Side-chain changes in a minibinder against a Pseudomonas aeruginosa DotU protein

The binder covers a mostly helical surface, with aromatic side chains flanked by basic ones, on a DotU family type IV/VI secretion system protein from Pseudomonas aeruginosa. All structures and outcomes are computed rather than measured, with each effect drawn from a comparison of predicted interfaces.

Target sequence: MPEGSAGPFSQAYQEQPLSTAFRQAWQEWLEAWGALDRDAQDVPRMVERALELSTRITRRLWRSAFASVGDAAGVQVKAMVYAFVALVDETLVFSAWPGQGAWQEKPLESHLYGSRQAGEYLPLAIKRLLDERAPASRDLANVYLQCLILGFRGRLRGPRGEALHEKWRQALFALPAAVRRSAASTRRSGRWSASRAGRAATKRRGC

Starting minibinder, 79 residues: MTEEEVKEVKEEAFRLRGMVFNNQADFGPDDEAFDAFDDAFEAFQRTGSEEDLEKLKEKMEDLKEVIREKGLDPDDVFN

Modelled complex:
Amino acid sequence: MPEGSAGPFSQAYQEQPLSTAFRQAWQEWLEAWGALDRDAQDVPRMVERALELSTRITRRLWRSAFASVGDAAGVQVKAMVYAFVALVDETLVFSAWPGQGAWQEKPLESHLYGSRQAGEYLPLAIKRLLDERAPASRDLANVYLQCLILGFRGRLRGPRGEALHEKWRQALFALPAAVRRSAASTRRSGRWSASRAGRAATKRRGC
Amino acid sequence: MTEEEVKEVKEEAFRLRGMVFNNQADFGPDDEAFDAFDDAFEAFQRTGSEEDLEKLKEKMEDLKEVIREKGLDPDDVFN
């Protein structure tokens, strides 16, 4: 049986639809990238094919995630799709292949969004999520964790960024899966933990 | 079709696609006009044919109408 909607393992989509869709799209992308014929004598054609497969998978990710969560989570779907594009670009800009230079000049983000700011914007988005006391989305936090585990660095690249990259991976891990282990001792006993949900909403509005 | 026309249409198509992606929260990926536009854009990029160019132009106008219905200006460089 497929793992998607009908098998005994569909609970992942019920609980974390964004991170599940993200992980499946990344696996699909790695398979397509790995199957790409890398004949170095036609580098422009190779880059075109890499753009075609990356664009196709990105659109499919958007459609499947939206189908899973509905329109109410459109901001989170956008954030997850952007994270996927950022990870593809990080991988192809920092991997050795004949099209590396061309990809650096015009990455997937540029083709789809018209920008090339993911190296700065995705770390800022992760920081904003971690600064929220009431979790806005454990699912999105898991997407960002997967990005960092899979090698995204952006502006965190370099010696000072490595410590922050590790710190953020630990913090994101504690939110979606290990919250009971990291927060178990003294602070979990009170209703006061719940009161920070109101503060997070106020903080999102900039007060 | 002229080289200048092709360049102008492609630049406009990229701009409209960027507008949709940057406003994804306001567009569902199942928006029929966007899907038809993007499929026509990809077809023209693949073939370069005049038939595909004219189809792309048609779908670009349909997409602009949807963009207007969402309260955006499809001719605004920053939307």

Initially, binder helix 1 lies against target W62, V75, K78 and H111 to Y113, while acidic residues of helix 2 face target R59 and R63. Each candidate changes the baseline, the best binder so far, and is compared with it.

V20→W, in helix 1, is predicted to bind worse. The valine rests against target W62, whereas the tryptophan candidate cannot be placed with confidence. There may be too little room for a second indole ring.

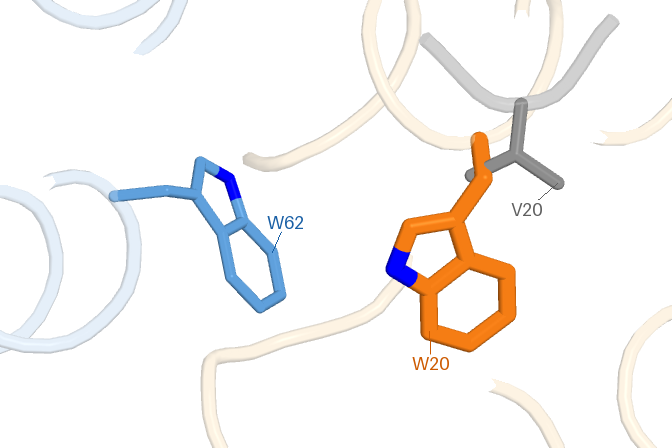
V20→W beside target W62, with the old side chain in gray, the new one in orange and the target residue in blue. Only one of the repeated predictions is pictured each time, with dashes for its possible hydrogen bonds; the discussion ignores those that don't recur across predictions.

N23→T, also in helix 1, underperforms in silico. The asparagine has no consistent target partner and the candidate has no reliable pose, so contacts do not explain the result.

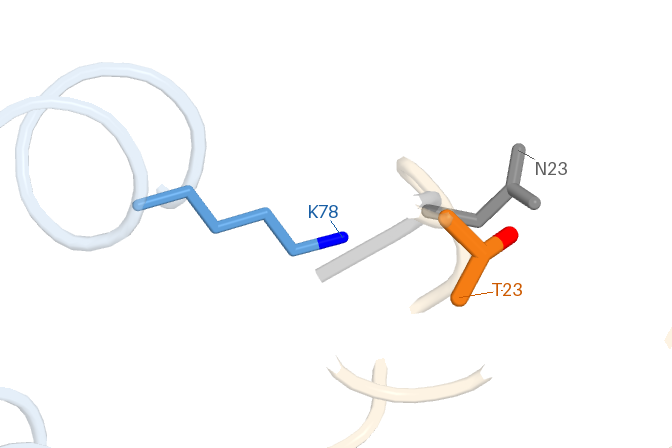
N23→T with target K78.

N22→H is predicted to destabilize the complex. This helix 1 asparagine hydrogen-bonds to the backbone of target Y113, and its own backbone bonds to target K78. With histidine the binding mode is uncertain, perhaps because the ring cannot reproduce the amide's geometry.

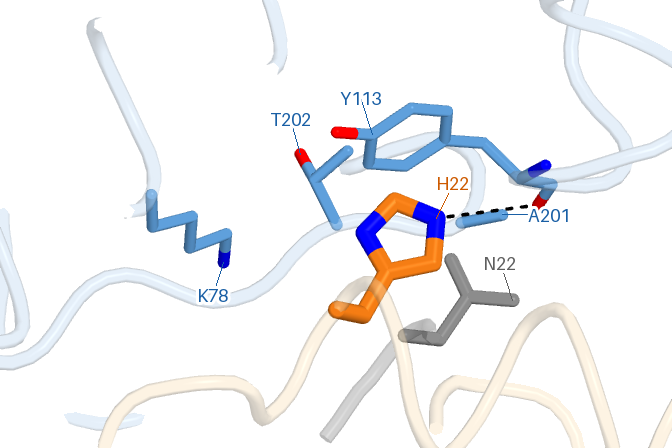
N22→H with target K78, Y113, A201 and T202.

With N22→Q + P29→V, predicted affinity decreases. Glutamine lengthens the side chain that bonds to target Y113, and valine replaces a loop proline lying against target R63 and F66. No dependable pose results, and the effects of the two changes cannot be separated.

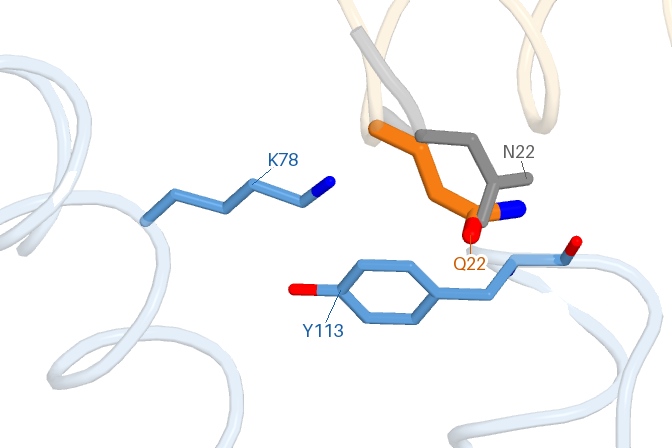
N22→Q, overlaid on the baseline pose, with target K78 and Y113.

L72→Y, in a binder loop, is predicted to bind better. Neither residue keeps steady contact with the target. Elsewhere, binder Q24 gains a hydrogen bond to target Y113, the backbone of binder G28 bonds to target R63, and binder F34 meets target R59. The benefit therefore seems indirect, possibly arising from how the binder's helices settle. Y72 is carried forward.

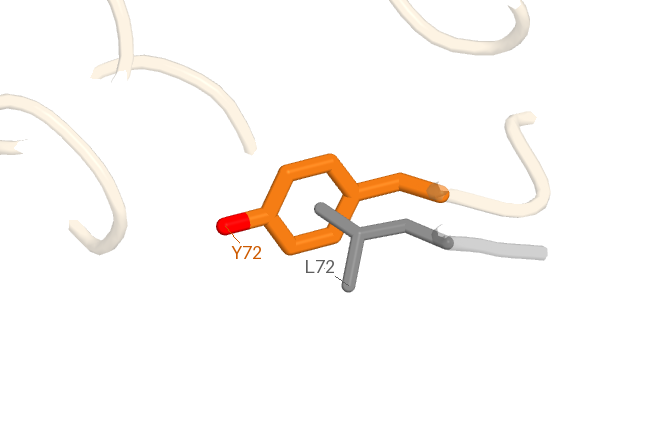
L72→Y, with no target residue near enough to draw.

R46→E, in helix 2, is expected to reduce affinity. The arginine only grazes target E48 and E52, while glutamate brings a negative charge close to E52 and probably repels it. Binder F34 and D35 each lose a contact with target R59, and binder E42 stops packing against target E52.

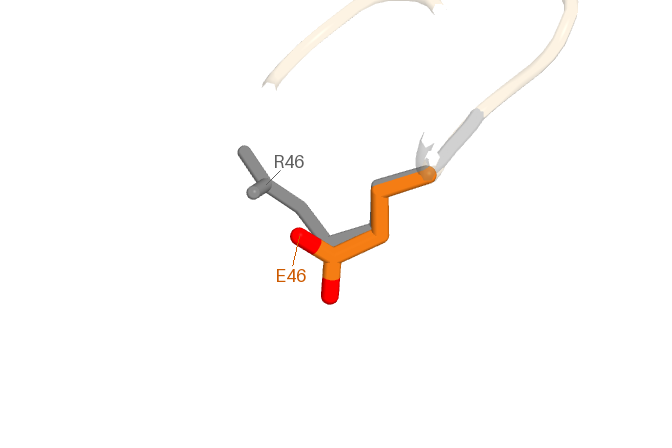
R46→E, with the old binder overlaid on the new pose and no target residue near enough to draw.

R46→K leaves predicted affinity about the same. Lysine turns the arginine's glancing contact with target E52 into packing and a salt bridge. An exposed ion pair may gain little over interactions with water, which would explain the tie. The baseline keeps R46.

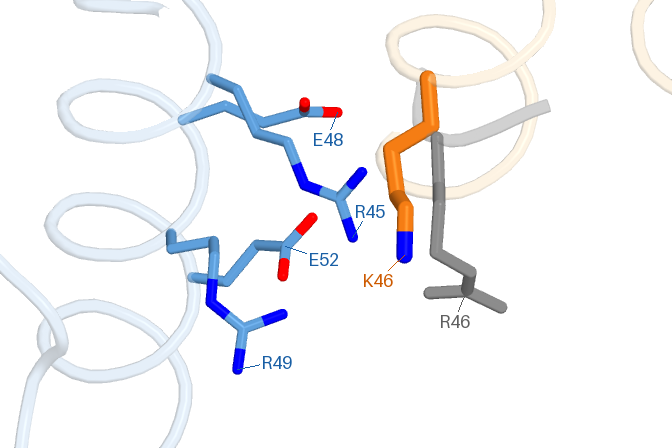
R46→K with target R45, E48, R49 and E52.

N22→D is predicted to bind far worse. In the baseline, the asparagine lies against target Y113 and hydrogen-bonds to its backbone, but with aspartate no convincing complex emerges. Aspartate has nearly the same shape but no side-chain hydrogen-bond donor. Together with the histidine and glutamine candidates, this suggests that both the donor and its reach matter.

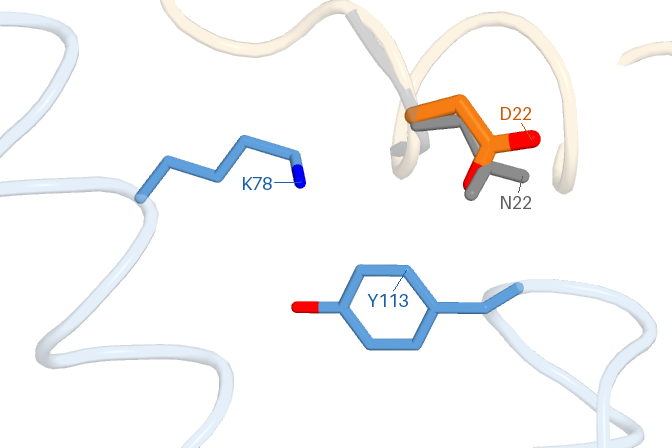
N22→D, superimposed on the baseline pose, with target K78 and Y113.

N22→D + D38→E underperforms by a wide margin in silico. Binder D38, in helix 2, packs and forms a salt bridge with target R59. Glutamate keeps that charge, but the candidate's placement is too uncertain to assign contacts. Since N22→D alone causes a large predicted loss, little can be concluded about D38→E.

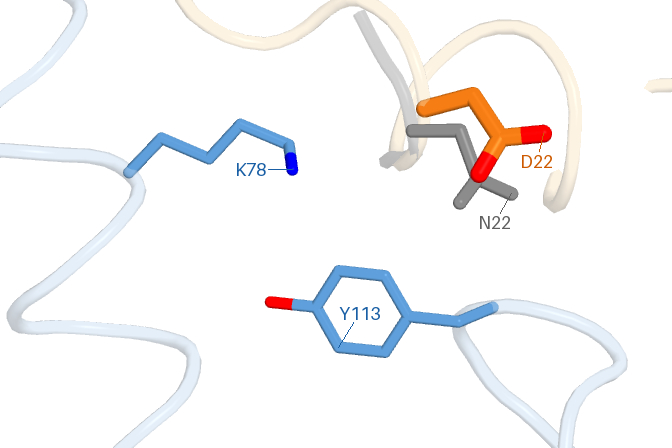
N22→D from the paired change, overlaid on the baseline pose, with target K78 and Y113.

F34→Q, in helix 2, is predicted to destabilize the complex severely. The phenyl ring sits against target R59 and W62, and with glutamine the binder finds no well-defined position. A flexible polar amide is probably a poor substitute for a flat nonpolar face beside tryptophan.

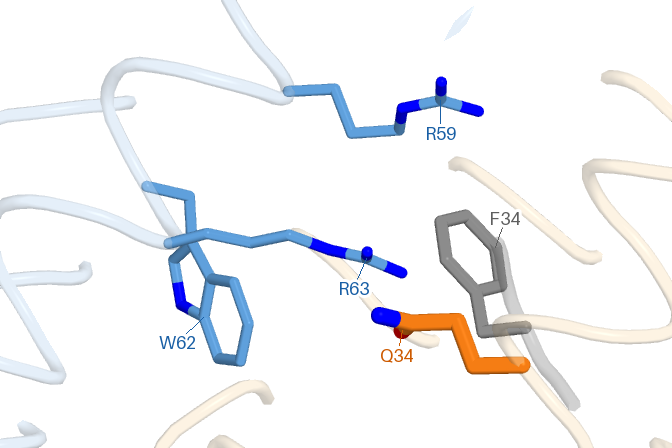
F34→Q with target R59, W62 and R63.

A25→E, in helix 1, is expected to enhance affinity. Glutamate keeps the alanine's packing against target G74 and V75 and adds a salt bridge to target K78. This pairing plausibly outweighs the loss of the hydrogen bond between binder Q24 and target Y113. E25 joins Y72 in the baseline.

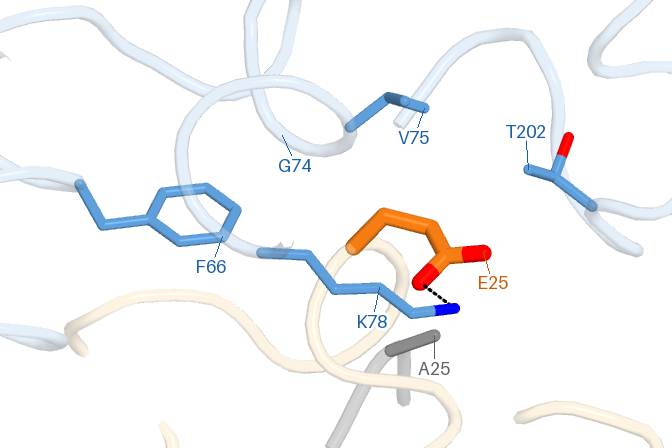
A25→E with target F66, G74, V75, K78 and T202.

With F21→V, predicted affinity decreases sharply. From helix 1, the phenylalanine spans target W62, L112 and Y113, whereas the valine candidate has no trustworthy pose. A short, branched side chain probably leaves much of this hydrophobic patch unfilled.

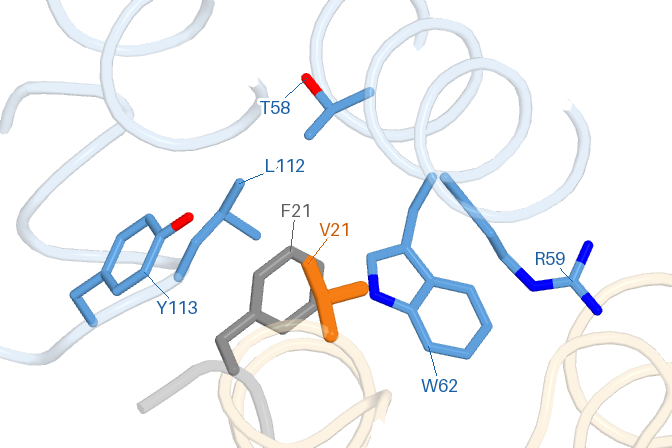
F21→V with target T58, R59, W62, L112 and Y113.

R17→Q + Q45→K is predicted to bind worse. In helix 1, Q17 preserves the arginine's hydrogen bond to the target H111 backbone and its packing against target L112. In helix 2, K45 merely brushes target E48, as the glutamine does. The differences lie elsewhere: binder F21, D39 and E42 lose contacts with target W62, R59 and E52, respectively, while binder Q24 regains its bond to target Y113 and binder P29 reaches target W62. The losses may dominate, but neither change can be singled out.

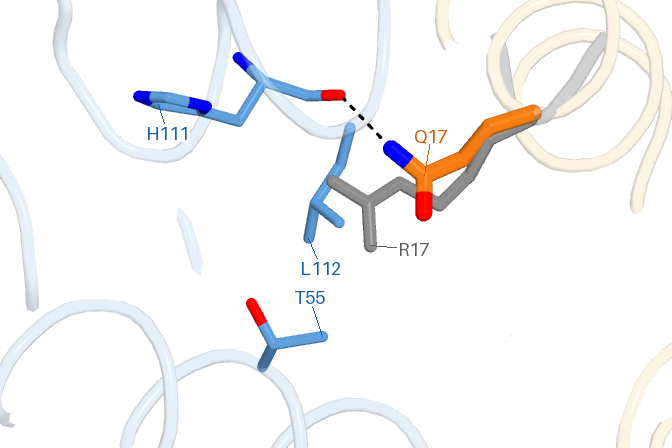
R17→Q with target T55, H111 and L112.

D31→P + D76→E outperforms the baseline in silico. Near the start of helix 2, proline packs against target R63, which the aspartate hardly reaches. Binder loop position 76 has no persistent target contact before or after. The pose shifts, and binder E42 leaves the like-charged target E52 while also losing a salt bridge to target R56. Added packing, a stiffer helix start or reduced repulsion could each contribute, and neither change is tested alone. Both are carried forward.

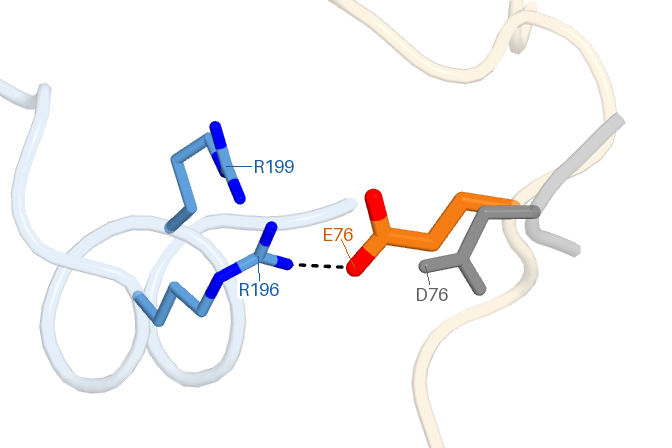
D76→E, with the old binder overlaid on the new pose, beside target R196 and R199.

P29→Y, in the loop between helices 1 and 2, is expected to reduce affinity. Tyrosine keeps the proline's contact with target F66, packs against target D71 and hydrogen-bonds to its backbone. Binder F34 and D35 also gain packing against target R59. These added contacts do not explain the decline, though the loop may depend on proline's rigidity.

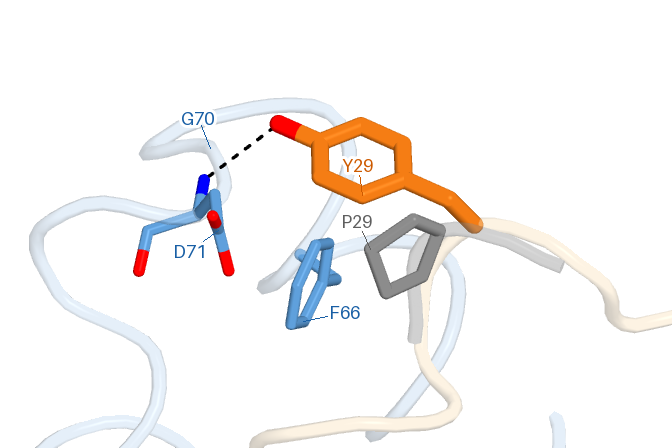
P29→Y with target F66, G70 and D71.

The best design overall carries A25→E + D31→P + L72→Y + D76→E. It is predicted to bind far better than the starting binder, and its interface is modelled with confidence.

Final sequence: MTEEEVKEVKEEAFRLRGMVFNNQEDFGPDPEAFDAFDDAFEAFQRTGSEEDLEKLKEKMEDLKEVIREKGYDPDEVFN

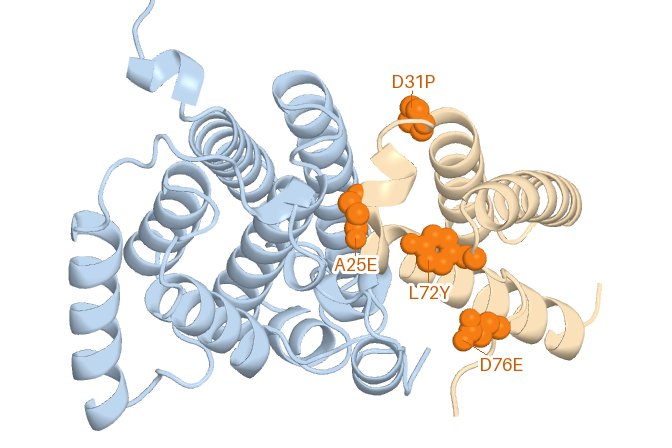
The whole final complex, with the target in pale blue, the binder in pale orange and side chains that differ from the start as orange spheres.

For this target, the predictions favor aromatic rings at binder positions 21 and 34, covering target W62, L112 and Y113, with a compact valine at 20. They favor asparagine at binder position 22 to bond to the target Y113 backbone, and glutamate at 25 to pair with target K78. Acidic binder residues D35, D38 and D39 meet target R59, with D35 also reaching target R63, and either arginine or lysine suits binder position 46 opposite target E52. Proline is preferred at binder position 29, as are Y72 away from the interface and P31 with E76 as a pair.

In the binder, the predictions argue most strongly against shrinking F21, making F34 polar or placing aspartate at 22. They also disfavor histidine at 22, tryptophan at 20, threonine at 23, tyrosine at 29, a negative charge at 46, and the pairs Q22 with V29 and Q17 with K45.